Q: The target is a DNA-binding protein with this sequence: MLTPFGKIVRKMRIDLGITLKEMAESMGMTSSYLSAIETGKRAITDSVLNNIVSYLAKTPGDKVKLKNAAKDSQQSVEINLMGRSANARNAAMSFARSFDDLDEDDFAKLLKLLNAGKKD

The starting design is a 75-residue minibinder: SAVRRFLARELPDHLEEFRRRLEGLSPENRAIQLRFYESFVEQEEAQKDDVTPEQLREDARETFQWAFEIAKRRQ

In silico complex, binder last:
């Protein structure tokens, strides 16, 4: 099943008149790997996302659409705890353990906290 | 062709438009357009074990409808 990212990628590829195989070859990857990205079987790394944006985006708006869709299509996140303080590690672990028990009000509070510290 | 067989099975209401999109093309342009549509069938067949028949059909319908829409704009 195509993810939101996969749907946008496929439509932009059709607009350009190229096949999945042609796109994959141009990007130095297999058709199977690109298909797996589009169906959510493989994580969309920053490197892969940048390559897809470079290949498909014709306007800054296209770039934004691709990046937002990639975020919306993530099925999991990894947090590297190497070298982090005890508080940071405990917060990450507590969040992961509690995630399924949080409700929408809890998520809204978390987002307000994170957005208050937003740097970019 | 693989495209005609796929459409007859999954999206029979798209067969007429598929025929129309190939109509009047030179042999070279027909081959190019057919290979383009073949790529959609390949993409759907690659995911058939991971989705329900209904999901596969919906993905394919959206893909072919978008491709037909783009072809109409480019006349």
């Amino acid at each position: 099943m195509l993810t939101p990212f996969g749907k946008i990628v496929r439509k932009m590829r059709i607009d350009l008149g190229i096949t999945l195989k042609e796109m994959a070859e141009s990007m130095g990857m297999t058709s199977s790997y690109l298909s797996a990205i589009e169906t959510g079987k493989r994580a969309i790394t920053d490197s892969v996302l940048n390559n897809i944006v470079s290949y498909l985006a014709k306007t800054p708006g296209d770039k934004v659409k691709l990046k937002n869709a990639a975020k919306d299509s993530q099925q999991s996140v990894e947090i590297n705890l190497m070298g982090r303080s005890a508080n940071a590690r405990n917060a990450a672990m507590s969040f992961a353990r509690s995630f399924d028990d949080l409700d929408e009000d809890d998520f809204a509070k978390l987002l307000k906290l994170l957005n208050a510290g937003k740097k970019d | 062709s693989a495209v005609r067989r796929f459409l007859a099975r999954e999206l029979p209401d798209h067969l007429e438009e598929f025929r129309r999109r190939l109509e009047g093309l030179s042999p070279e342009n027909r081959a190019i357009q057919l290979r383009f549509y073949e790529s959609f069938v390949e993409q759907e067949e690659a995911q058939k074990d991971d989705v329900t028949p209904e999901q596969l059909r919906e993905d394919a319908r959206e893909t072919f409808q978008w491709a037909f829409e783009i072809a109409k704009r480019r006349q």

How does it sit on the target?

A: All structures and effects on binding described here come from computation, not measurement. Binder helices 3 and 4 form most of the interface. On helix 3, F36 lies against target I14, G17 and I18, F40 meets target I14, and E44 forms a salt bridge with target R10. Loop residue V51 touches target M1. On helix 4, E62 pairs with target K7, while W66 covers target K11, I14 and D15.

Q: With that as the baseline, what does Q43V do in the first round?

A: It is predicted to be harmful. Q43, on helix 3, rests against target R10 and L20, whereas the valine variant cannot be placed reliably. A short, branched side chain may lack the reach and suit the helix less well.

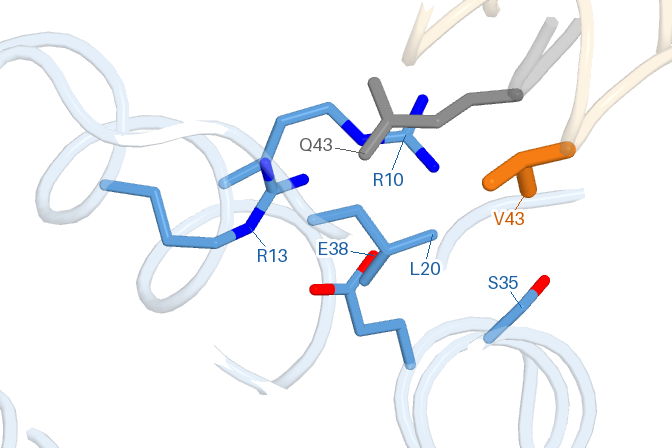
Q43V near target R10, R13, L20, S35 and E38, with the old side chain gray, the new one orange and target residues blue. These views use one predicted model apiece and draw its polar contacts as dashes; some don't hold up in repeat predictions, and the text doesn't count them.

Q: What about Q47M+D50E?

A: The pair is also predicted to be harmful. On helix 3, Q47 hydrogen-bonds to the backbone of target M1, and D50 forms a salt bridge with target K41. The variant has no dependable binding geometry, and neither mutation can be blamed alone.

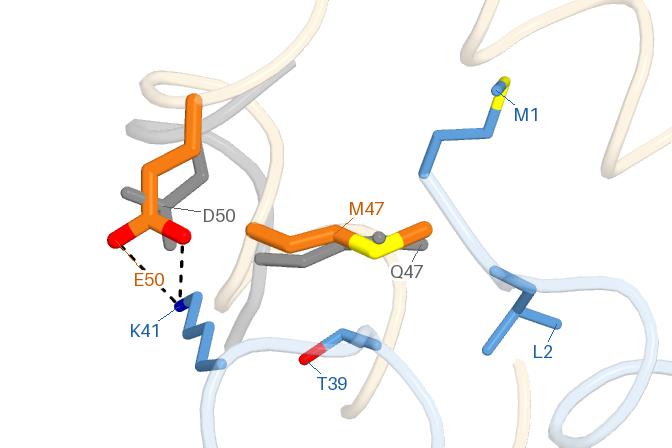
Q47M+D50E beside target M1, L2, T39 and K41.

Q: And A67F, on helix 4?

A: Harmful, according to the prediction. A67 only grazes target I14, and with phenylalanine the binder's placement becomes uncertain. The rigid ring may be too bulky here.

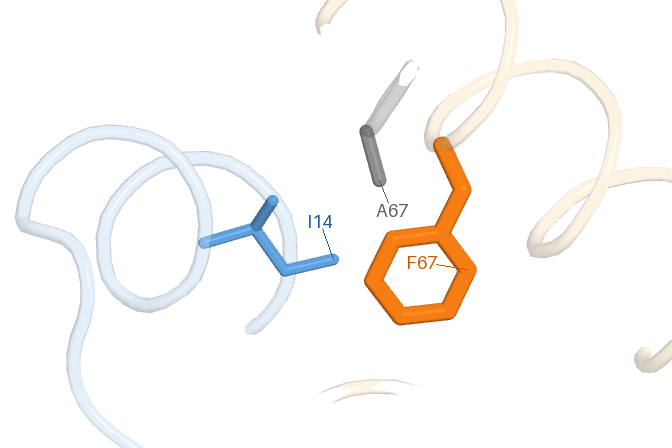
A67F next to target I14.

Q: How does R74S fare?

A: It is expected to be harmful. R74, near the end of helix 4, makes only marginal contact with target D15, yet serine leaves no convincing complex. Losing a positive charge near that aspartate may matter.

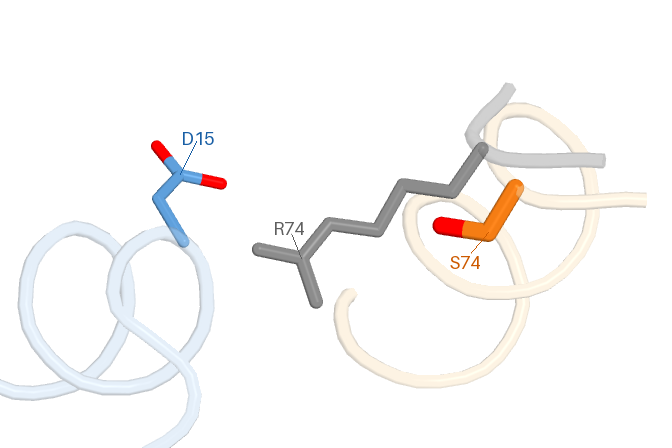
R74S with target D15.

Q: What happens with Q47A+A67V?

A: This round is predicted to be harmful. Alanine cannot make Q47's hydrogen bond to target M1, and valine adds a branched side chain near target I14. The variant does not dock reliably, and the two effects cannot be separated.

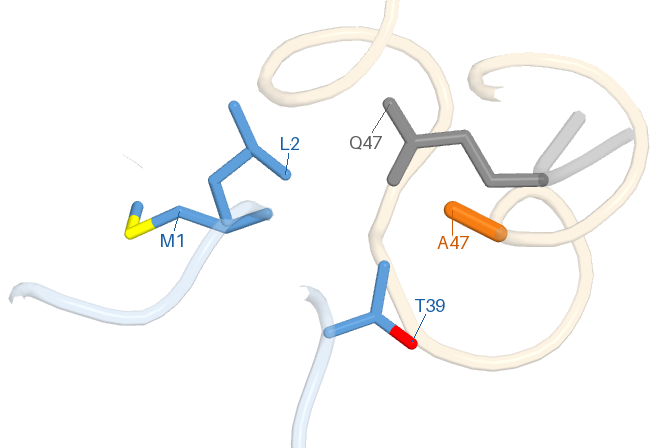
Q47A near target M1, L2 and T39.

Q: What does F36L do?

A: It is predicted to be very helpful, and becomes the baseline. Leucine keeps target G17 and I18 but trades I14 for T19. Elsewhere, binder I32 reaches target G17, binder R35 pairs with target E22, and binder F40 meets target R10. A smaller hydrophobic side chain plausibly lets helix 3 settle closer.

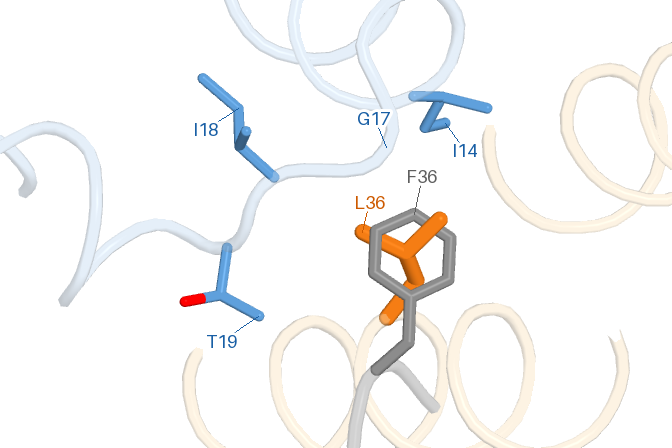
F36L among target I14, G17, I18 and T19.

Q: On that baseline, what about E42D?

A: The mutation is modelled as harmful. E42, on helix 3, brushes target K21, while the shorter aspartate holds no lasting contact, perhaps leaving its charge too far away. Binder I32 also loses target G17, although binder E62 gains packing against target K7.

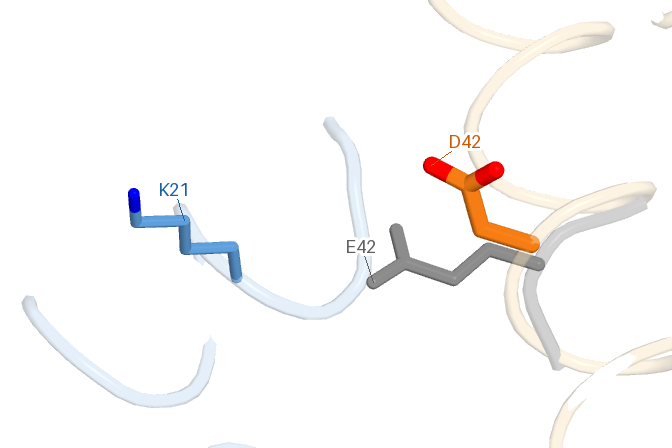
E42D beside target K21.

Q: And D59E+W66E?

A: Strongly harmful, the prediction says, with no trustworthy placement. In the baseline, these helix 4 residues do much: D59 touches target M1 and L2, and W66 spans target K11, I14 and D15, both adding hydrogen bonds. Swapping a broad ring for a negative charge near target D15 could be costly, but this round does not isolate that.

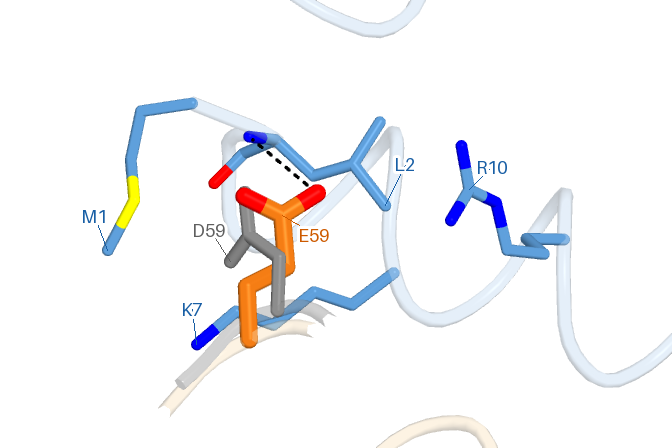
D59E near target M1, L2, K7 and R10.

Q: How does V51M turn out?

A: It is predicted to be very helpful and is carried forward. Both side chains touch target M1 from the loop, but the longer, flexible methionine may fit better. Binder D59 leaves target L2 for a salt bridge with target R10, and binder W66 gains target K7 and R10, while binder F40 loses target I14. The benefit may owe much to this rearrangement.

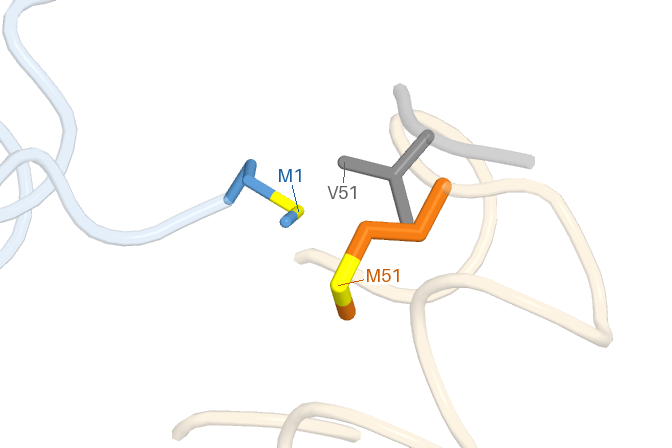
V51M with target M1.

Q: What about Q55E+I70A?

A: Together, these helix 4 mutations are predicted to be harmful. Position 55 still touches target M1, while position 70 keeps target I14 but loses D15. Binder W66 gains hydrogen bonds to target K11 and D15. However, binder Q43 loses its hydrogen bonds to target S35 and E38, and binder E62 its salt bridge to target K7, which may outweigh the gains.

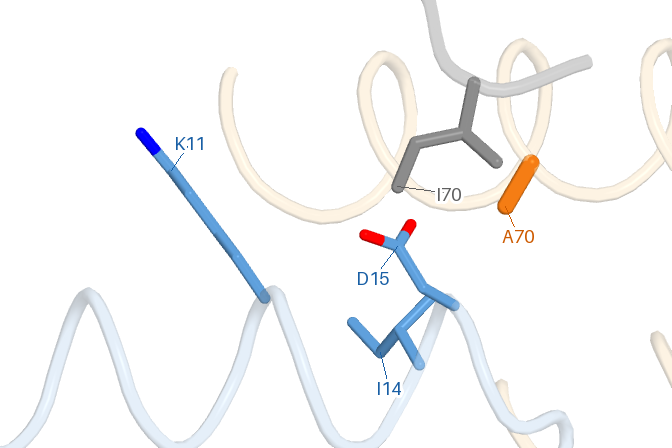
I70A beside target K11, I14 and D15.

Q: And A67L+I70A?

A: This pair is predicted to be helpful and joins the baseline. Leucine packs against target I14, which A67 hardly reaches, and A70 keeps that isoleucine while giving up target D15. Binder L36 also gains target I14, and binder R74 exchanges its salt bridge with target D15 for a hydrogen bond to the I14 backbone. Leucine may fit where phenylalanine seems not to, but the backgrounds differ and neither mutation earns the credit alone.

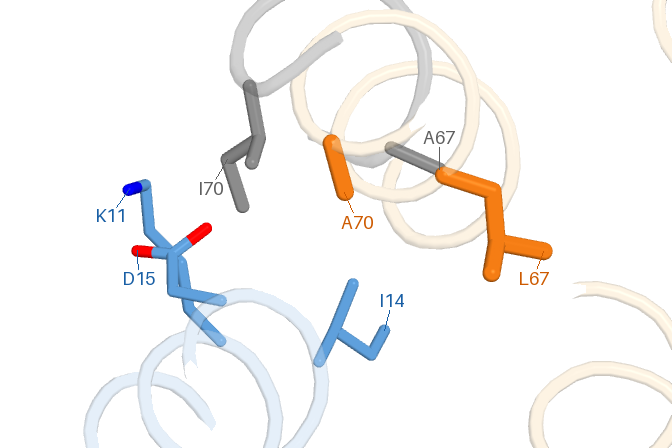
A67L+I70A around target K11, I14 and D15.

Q: What does I32L change?

A: It is predicted to be harmless, with no gain, so the baseline stays. Either side chain rests on target G17 from helix 3, consistent with their similar size and hydrophobicity.

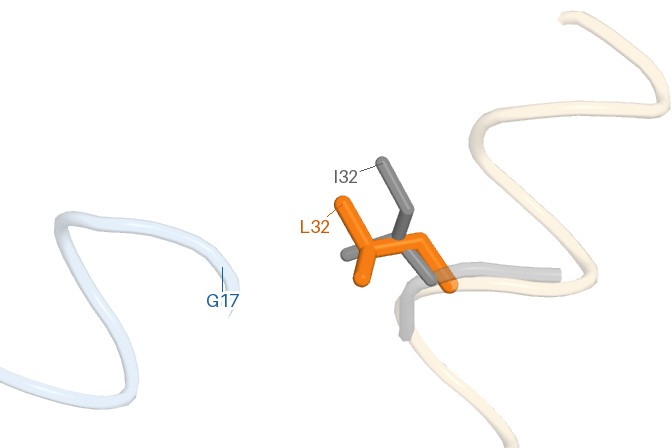
I32L next to target G17.

Q: How about L36V+Q47F?

A: The computed effect is neutral, and neither is kept. Valine retains target G17 and I18 but loses I14. Phenylalanine replaces the hydrogen bond to target M1 with packing against target L2 and T39. Each may be harmless, or a loss may cancel a gain.

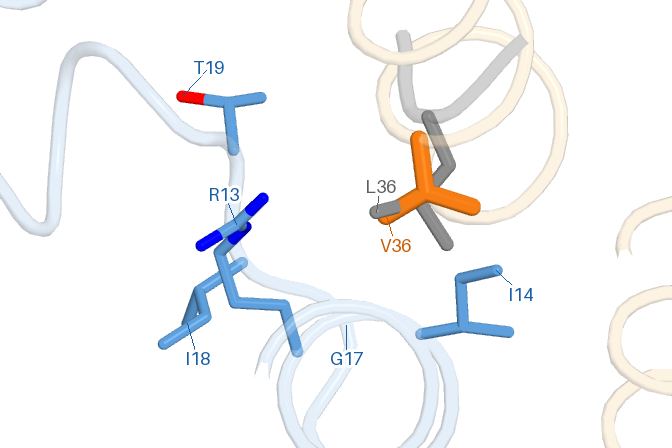
L36V among target R13, I14, G17, I18 and T19.

Q: What comes of W66Q+R74Y?

A: The prediction is that it is very harmful. Glutamine keeps target K11 and I14 but lacks tryptophan's contact with target K7 and R10. Tyrosine finds no stable partner, whereas R74 hydrogen-bonds to the backbone of target I14 and D15. Binder L36 picks up target T19, but helix 4 probably loses too much of its hold, through either mutation or both.

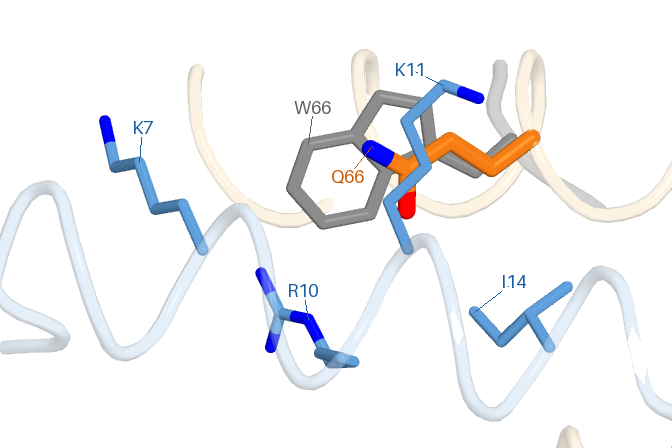
W66Q near target K7, R10, K11 and I14.

Q: And R35H?

A: It is expected to be harmless, leaving the baseline unchanged. By now R35, on helix 3, only skims target T19 and E22, and histidine skims T19, so there seems little to lose.

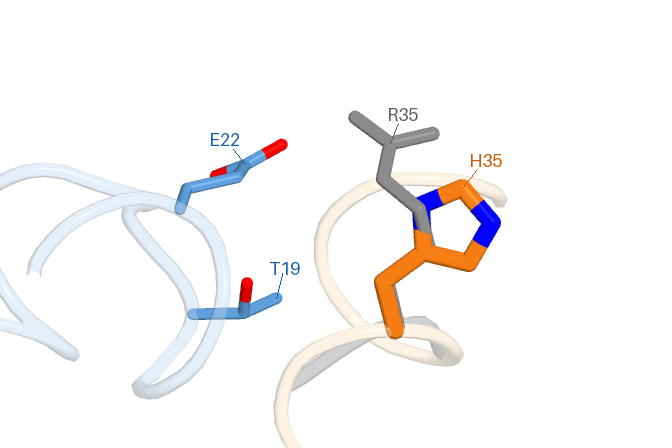
R35H beside target T19 and E22.

Q: What does E69D do?

A: Harmless too in the prediction, and not retained. E69, on helix 4, scarcely reaches target K11, and aspartate has no persistent contact. The position appears peripheral.

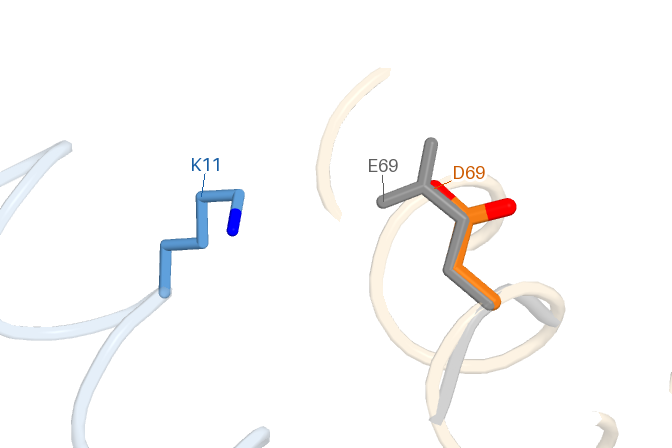
E69D with target K11.

Q: What about D59E by itself?

A: It is predicted to be harmful. The salt bridge to target R10 gives way to packing and a backbone hydrogen bond with target L2. Binder F40 and W66 both lose target R10, and W66 also loses target K7, despite new contacts with target K11 and T19. The charge is unchanged, so the extra length probably disturbs the arrangement around that arginine.

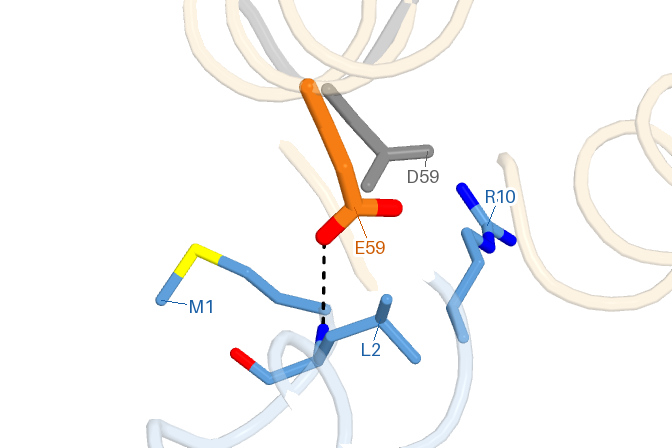
D59E near target M1, L2 and R10.

Q: Which design ranks best overall?

A: The one carrying F36L+V51M+A67L+I70A, with far better predicted binding than the start and a confidently modelled interface: SAVRRFLARELPDHLEEFRRRLEGLSPENRAIQLRLYESFVEQEEAQKDDMTPEQLREDARETFQWLFEAAKRRQ

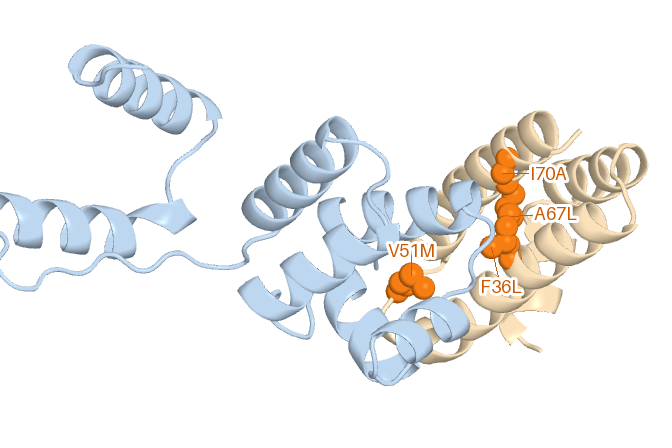
The whole final complex, with the target pale blue, the binder pale orange and side chains that differ from the start as orange spheres.

Q: So what does this target want from a binder?

A: The predictions favor moderately sized hydrophobic side chains over target I14, G17 and I18: leucine rather than phenylalanine at binder position 36, isoleucine or leucine at 32, and L67 together with A70. Against target M1, they prefer methionine to valine at binder position 51.

They also favor a polar network around target R10, with salt bridges from binder E44 and D59 and hydrogen bonds from binder Q43 and T63, flanked by the rings of binder F40 and W66. Further out, binder D50 and E62 complement target K41 and K7, and binder R73 and R74 meet target D15. Several of these roles rest on modelled contacts rather than isolated mutations.

The predictions argue against valine at binder position 43, phenylalanine at 67, serine at 74, and the combinations that remove W66. Even charge-preserving swaps, E42D and D59E, are disfavored, while binder positions 35 and 69 appear more forgiving.